The target is a Rap1a immunity protein domain-containing protein from Pseudomonas.

Target sequence: MKAWMAVALIGAMTTSGVTPLALAAPQPGTGHELYQNCKESIGASGRNTIPSGTDMLSVGLCLGLIEGVKKTIAILQTGMSARDTQVCWPESGLTNGQGALIAINYLDRNPARLNEDQTTVVILAFKDAFPCKG

Starting minibinder: DPEDERIVAEIRAELEAVGVEVLSLEITVSPDPESGGLLYRAELIMRVVDPAGGGLIERTKIVENTDKDEFFQNLIKFMIFLVNFYRLMNV

Folding the sequences together gives this model.
């Protein structure tokens, strides 16, 4: 029997509801994935050795999302007030590494948000960290 | 190899440009009893911005290999990773 027939049978059995890998892994695009990726980013800063390729992907996903959300809000603020975006940046600015820590700490304090969309979580974390007074 | 040394020096300058102060890069060669040959070791000591606070912190990174060519290839790959990593972290 050809190997593809065994693969097709395994595939049919695993598609009937949930695959074991889907159950064991965080749901893509959620606060779970954000949390893991940003923990890896901060952890890579402290390790003495070269990260694996999988760990490097996690680092890129965290820091890329942090930068994307941070810069999008800043761009919107050129046409809107900071009060309208509900994020009032510190005068010193915010690095992507600081943003990653903010997201981690926010999810540590708000574990119910681990199931929410990761972009939404980053926005909420920034609003929480840098509220506009008044 | 002079080309490898030039590449390492160039990457060191790029680290400085992304906010990583290179305090030392020491390469040592020592006997390795387990392989019967030599162990090549690089110790990179850096000063970087602490994302948790407004200060600077020291980080030590280590690359080792018993094969000289693999050692330099791994060191260069690691230094390139550090440049890209700190560019992303510090923006």
């Amino acid at each position: 029997m050809k190997a593809w027939m065994a693969v097709a049978l395994i595939g049919a059995m695993t598609t009937s509801g949930v695959t074991p890998l889907a159950l064991a892994a965080p749901q893509p695009g959620t606060g779970h994935e954000l949390y893991q990726n940003c923990k890896e980013s901060i952890g890579a800063s402290g390790r003495n050795t070269i990260p694996s390729g999988t760990d490097m992907l996690s680092v890129g996903l965290c820091l890329g999302l942090i930068e994307g959300v941070k810069k999008t809000i800043a761009i919107l603020q050129t046409g809107m007030s900071a009060r309208d975006t509900q994020v009032c940046w510190p005068e010193s600015g915010l690095t992507n590494g600081q943003g990653a820590l903010i997201a981690i700490n926010y999810l540590d304090r708000n574990p119910a948000r681990l199931n929410e969309d990761q972009t939404t979580v980053v926005i909420l974390a920034f609003k929480d960290a840098f509220p506009c007074k008044g | 190899d002079p080309e490898d040394e030039r590449i390492v020096a160039e990457i060191r300058a790029e680290l400085e440009a992304v906010g990583v102060e290179v305090l030392s890069l020491e390469i040592t060669v020592s006997p390795d009893p387990e392989s019967g040959g030599l162990l090549y070791r690089a110790e990179l000591i850096m000063r970087v911005v602490d994302p948790a606070g407004g200060g600077l912190i020291e980080r030590t990174k280590i690359v080792e290999n018993t094969d000289k060519d693999e050692f330099f290839q791994n060191l260069i790959k690691f230094m390139i990773f550090l440049v890209n990593f700190y560019r992303l972290m510090n923006v």

All structures and binding changes are computed rather than measured, reflecting how a model judges each variant's predicted interface.

## Step 1: position 90

The edit N90→K ranks far worse than the starting design, which remains the parent, the best design so far. This loop asparagine only grazes target T95, and the lysine variant cannot be placed reliably on the target. So slight a contact does not explain the loss.

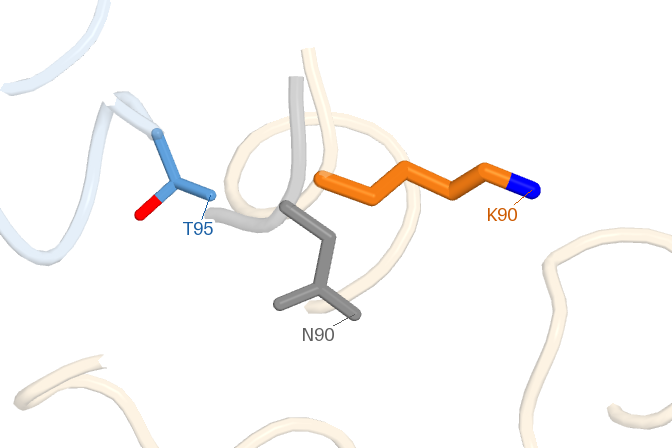
N90→K beside target T95, with the old side chain in gray, the new one in orange and the target in blue. Dashes in these pictures mark polar contacts in a single prediction; the text follows the consensus of the predictions, so the two can differ.

## Step 2: positions 59, 78 and 85

Together, R59→L, F78→A and F85→M give a much poorer predicted binder. In the parent, R59 on strand 3 hydrogen-bonds to the backbone of target S45. On helix 2, F78 rests against target T49 and I50, and F85 against target A44, S45 and V59. The variant's placement is uncertain, and the lost hydrogen-bond donor or either lost ring could be responsible.

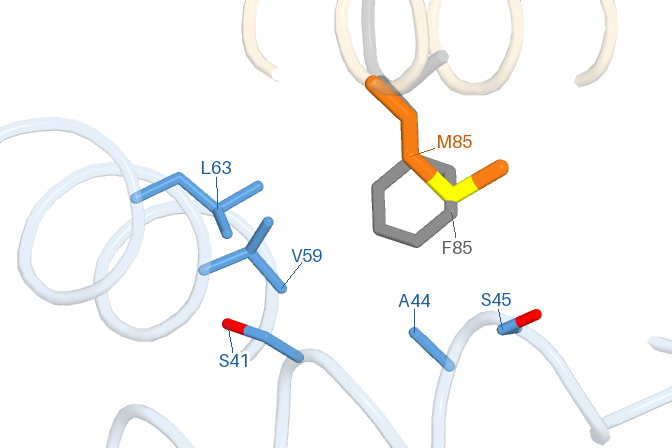
F85→M, overlaid on the parent's pose, among target S41, A44, S45, V59 and L63.

## Step 3: positions 59, 88 and 90

The combination of R59→S, L88→Y and N90→H ranks far worse. It shortens the side chain that reaches target S45 and G46, replaces a loop leucine lying against target L63 with a bulky ring, and alters the residue near target T95. No dependable complex emerges, and the effects cannot be separated.

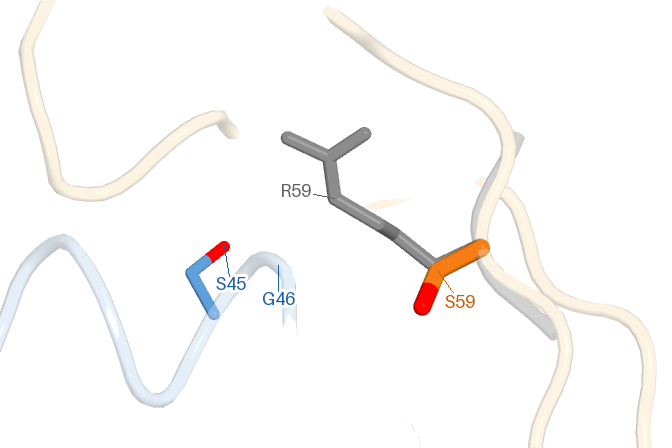
R59→S, overlaid on the parent's pose, near target S45 and G46.

## Step 4: positions 72, 78 and 84

With F72→Y, F78→S and N84→F, all on helix 2, the design ranks better and becomes the parent. Position 72 has no consistent target contact before or after, while S78 keeps the contact with target I50 but gives up T49. F84 reaches target M56, whereas the asparagine had no regular partner.

Elsewhere, binder V63 gains target I50, binder F85 gains target M56, and binder F81 loses target P51. Added hydrophobic packing around the methionine may account for the improvement, although no edit is tested alone.

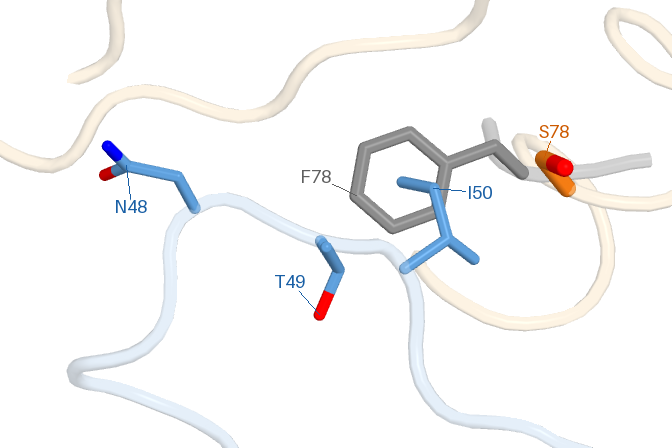
F78→S beside target N48, T49 and I50.

## Step 5: positions 12, 52 and 61

R12→L, A52→G and K61→Y leave the ranking about level and are not carried forward. Position 12, on helix 1, makes no lasting target contact, and loop position 52 only brushes target L101 with either residue.

On strand 3, K61 donates hydrogen bonds to the backbone of target A44, S45 and R47. Tyrosine loses these but lies along target N48, T49 and I50. A backbone hydrogen bond to target N48 passes from binder I62 to T60, and binder P51 and V63 lose target I42 and I50, respectively. The gains and losses appear to balance.

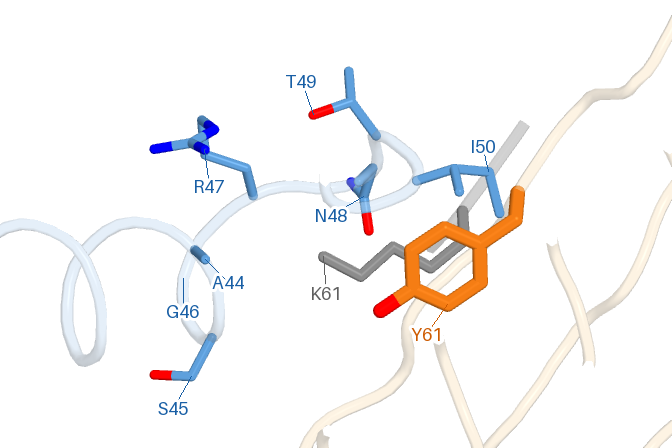
K61→Y along the target segment from A44 to I50.

## Step 6: positions 82, 85 and 90

A far poorer predicted binder results from L82→I, F85→L and N90→D. In the parent, L82 on helix 2 touches target I50, F85 covers target A44, S45, M56 and V59, and N90 skims target T95. Leucine may fill the ring's site poorly, but the variant has no trustworthy pose, and the new branching at 82 or charge at 90 could also matter.

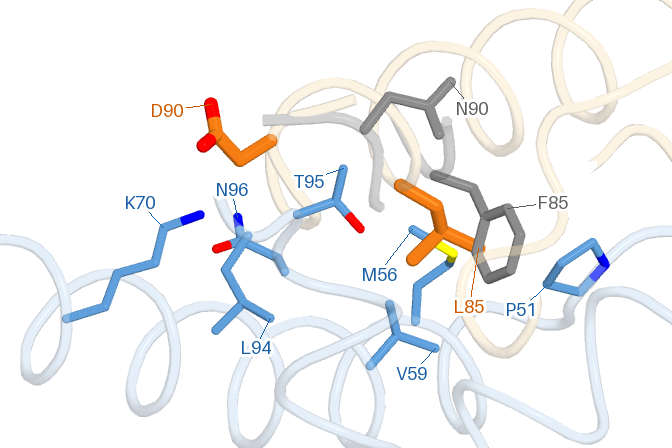
F85→L and N90→D, overlaid on the parent's pose, with target residues including M56, V59 and T95.

## Step 7: position 60

T60→Y ranks far below the parent. The threonine, on strand 3, lightly touches target R47 and N48, whereas tyrosine presses against N48 and the binder shifts. Binder R59 leaves target S45 and G46 for T49 and I50, binder M46 gains target I50, and binder P51 loses target I42. The larger residue seems to gain its contact by displacing better ones.

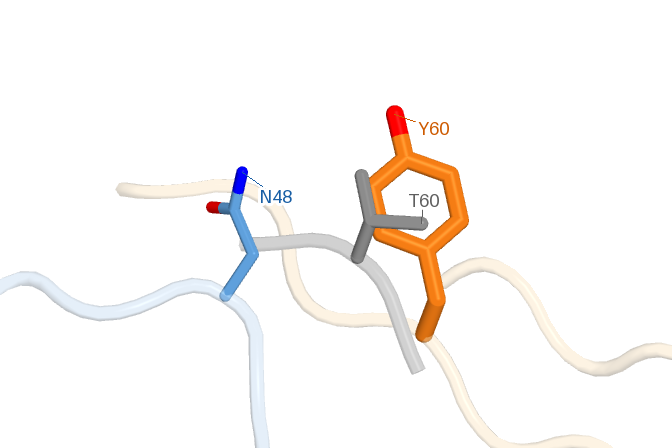
T60→Y next to target N48.

## Step 8: position 59

The R59→T variant ranks about the same, and the parent keeps its arginine. Threonine preserves the hydrogen bond to the backbone of target S45 but drops the contact with G46. This suggests that arginine's length and charge are dispensable when a small polar residue can supply the bond.

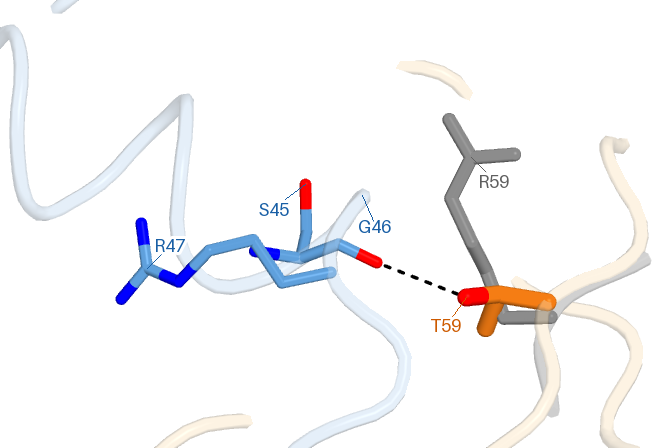
R59→T with target S45, G46 and R47.

## Step 9: positions 59, 85 and 86

Combining R59→H, F85→K and Y86→N makes a much poorer predicted binder. Y86, on helix 2, has only a marginal contact with target S45, whereas R59 bonds to that residue and F85 fills a largely nonpolar site. A charge at 85 is a plausible cause, though the accompanying edits and an unresolved pose leave this open.

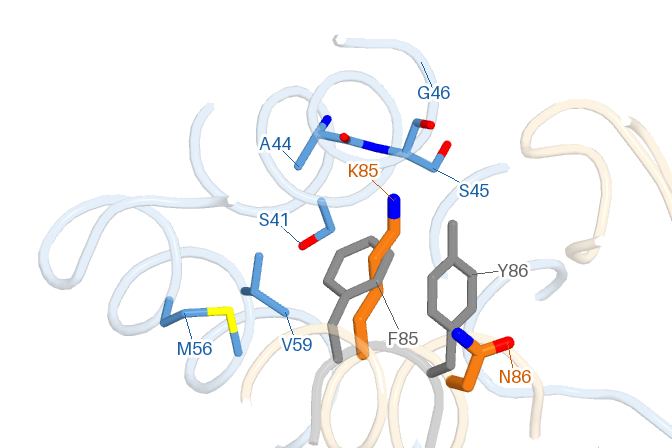
F85→K and Y86→N, overlaid on the parent's pose, near target A44, S45, M56 and V59.

## Step 10: position 85

On its own, F85→E ranks far worse. The ring's contacts with target A44, S45, M56 and V59 give way to an ill-defined complex. Glutamate offers less hydrophobic surface, and stripping water from its charge is probably costly among these neighbours.

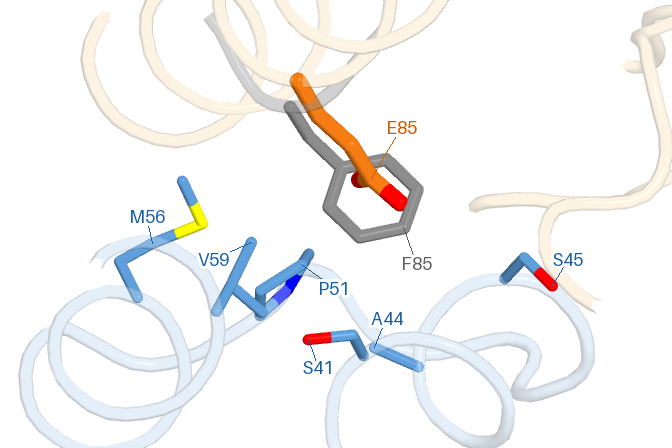
F85→E, overlaid on the parent's pose, facing target A44, S45, M56 and V59.

## Step 11: position 61

K61→F yields a far poorer predicted binder. Phenylalanine cannot reproduce lysine's hydrogen bonds to the backbone of target A44, S45 and R47, and no convincing pose is found. Tyrosine also lacks those bonds in step 5 yet is tolerated, so their loss is an incomplete explanation. Its hydroxyl or its companion edits may make the difference.

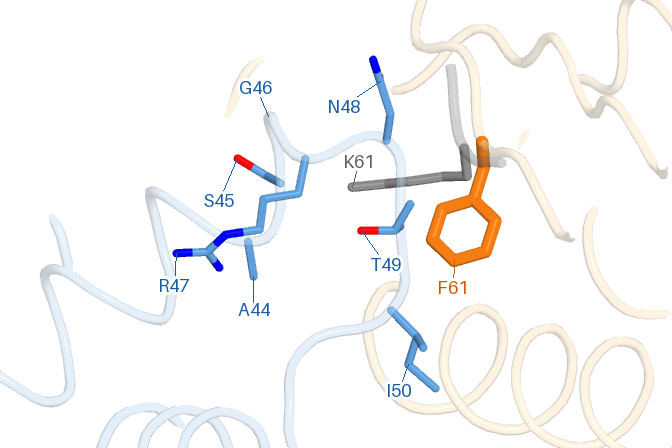
K61→F beside target residues A44 through I50.

## Step 12: position 59

With R59→F, the design ranks much worse. Arginine and threonine both hydrogen-bond to the backbone of target S45, which a phenyl ring cannot do. The variant's position is doubtful, but the comparison points to a preference for a polar donor at this end of the target helix.

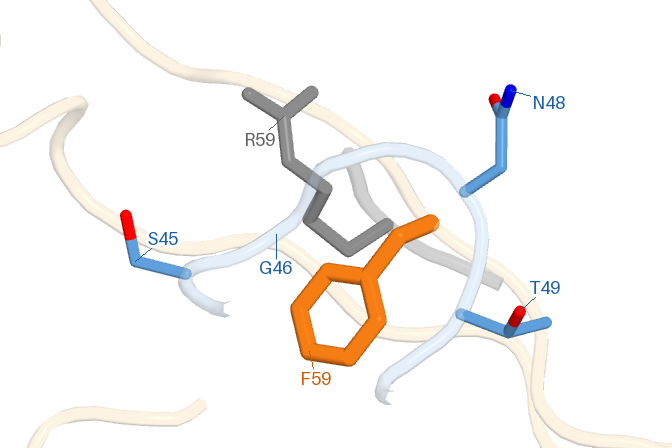
R59→F near target S45, G46, N48 and T49.

## Step 13: position 85

The F85→Q variant is a much poorer predicted binder. Glutamine replaces the ring beside target M56 and V59 with a neutral amide, and the binder no longer settles clearly on the target. Read with step 10, this implies that charge is not the only difficulty, and that the ring's bulk or hydrophobicity matters.

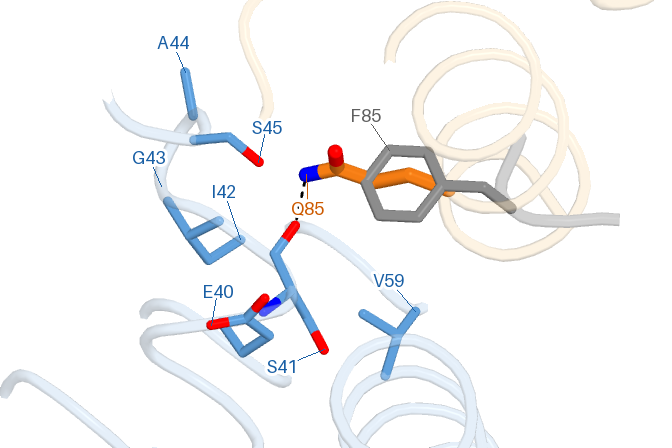
F85→Q with target E40 through S45 and V59.

## Step 14: positions 51, 84 and 89

P51→T, F84→M and M89→L together rank far worse. In the parent, the binder's loop residue P51 meets target I42 and G97, F84 meets target M56, and loop residue M89 meets target L63 and G97. Each edit reshapes a packing surface, and without a reliable pose none can be singled out.

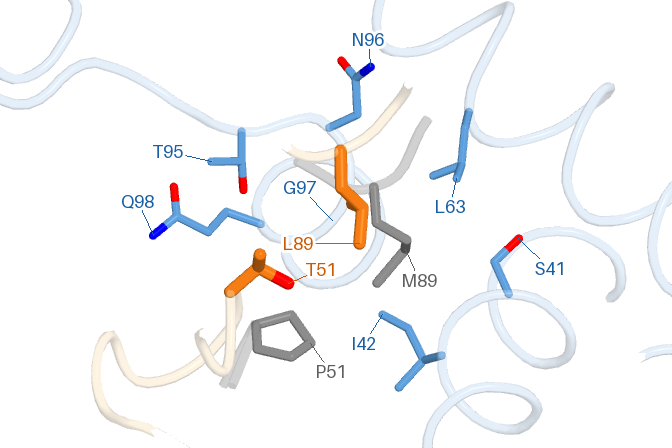
M89→L and P51→T, overlaid on the parent's pose, around target I42, L63 and G97.

## Step 15: position 89

M89→I alone gives a far poorer predicted binder. Methionine lies against target L63 and G97 and shares a backbone hydrogen bond with G97, while the isoleucine variant has no clear placement. Both residues are hydrophobic, so shape is the likelier issue: isoleucine branches near the backbone and may not fit where a slender, flexible chain does.

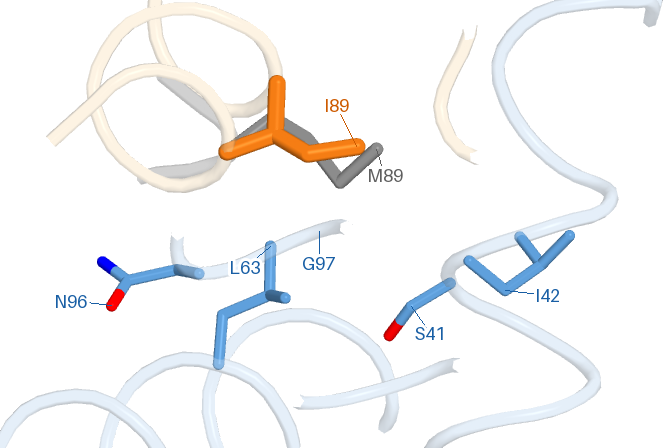
M89→I among target S41, I42, L63, N96 and G97.

## Step 16: position 88

L88→P ranks far better and is carried forward in the new parent. Leucine contacts target L63 and makes a backbone hydrogen bond to N96, whereas proline merely skirts target K70, L94 and T95.

The binder, however, shifts. Its F81 gains target A44 and S45, and its P51 gains target Q98. Its F85 leaves target A44, M56 and V59 and now sits among S41, I42, S45, L63 and G97. Proline restricts the backbone and often ends helices, so the benefit probably comes from reshaping the loop after helix 2 and reseating its neighbours.

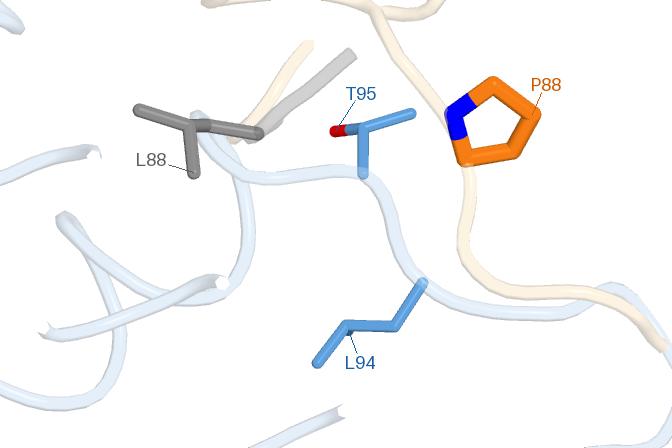
L88→P near target L94 and T95, with the previous binder overlaid on the new pose.

## Step 17: positions 85, 88 and 89

The edits F85→T, P88→V and M89→N produce a much poorer predicted binder and are set aside. They remove the ring beside target I42 and L63, the proline's constraint, and the methionine that now rests against target K70 and W89. Any of these losses could explain why no credible pose remains.

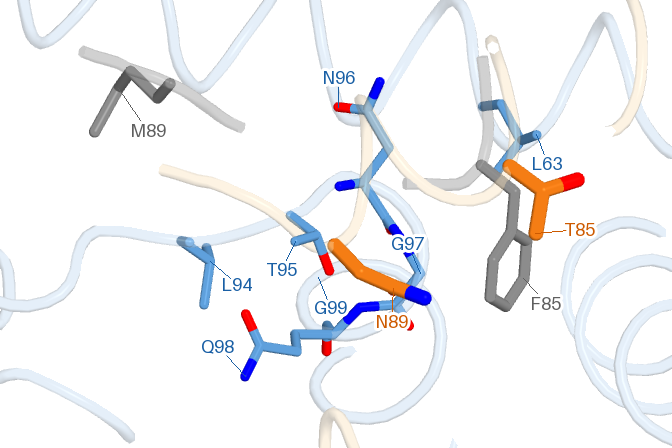
F85→T and M89→N, overlaid on the parent's pose, with target L63 and L94 through G99.

## What the predictions favor

The best design carries F72→Y, F78→S, N84→F and L88→P. It ranks far better than the start, and its interface is predicted with confidence.

Final sequence: DPEDERIVAEIRAELEAVGVEVLSLEITVSPDPESGGLLYRAELIMRVVDPAGGGLIERTKIVENTDKDEFYQNLIKSMIFLVFFYRPMNV

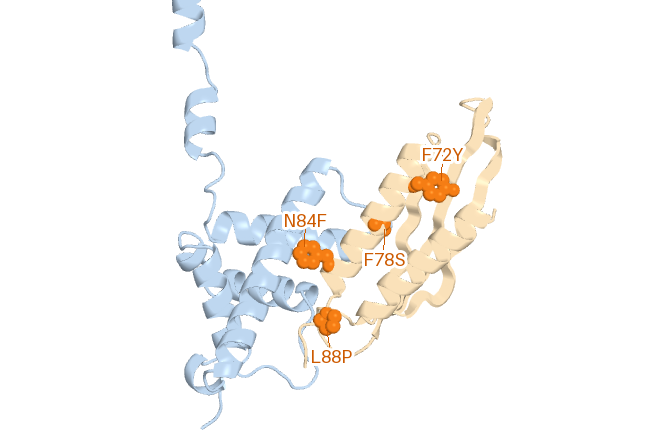
The final complex, with the target in pale blue, the binder in pale orange and side chains that differ from the start as orange spheres.

The predictions favor aromatic side chains on binder helix 2 against the target's helices. F81 covers target A44, S45, M56 and V59, F84 meets target L63, G64 and E67, and F85 sits by target I42, L63 and G97. The evidence is strongest at 85, where glutamate and glutamine each rank far worse, although these and the other single replacements predate the final pose.

On strand 3, they favor hydrogen-bond donors facing the target backbone from A44 to R47: arginine or threonine at 59, and lysine at 61, where tyrosine is also tolerated in one combination. Binder I62 adds a backbone pairing with target N48. Phenylalanine at 59 or 61 and tyrosine at 60 are disfavored.

In the binder's terminal loop, they favor proline at 88 and flexible methionine at 89. In this arrangement binder R87 forms a salt bridge with target E67, and the loop's backbone pairs with target L94 and N96. Isoleucine at 89 and lysine at 90 are best avoided, as each gives a far poorer predicted binder.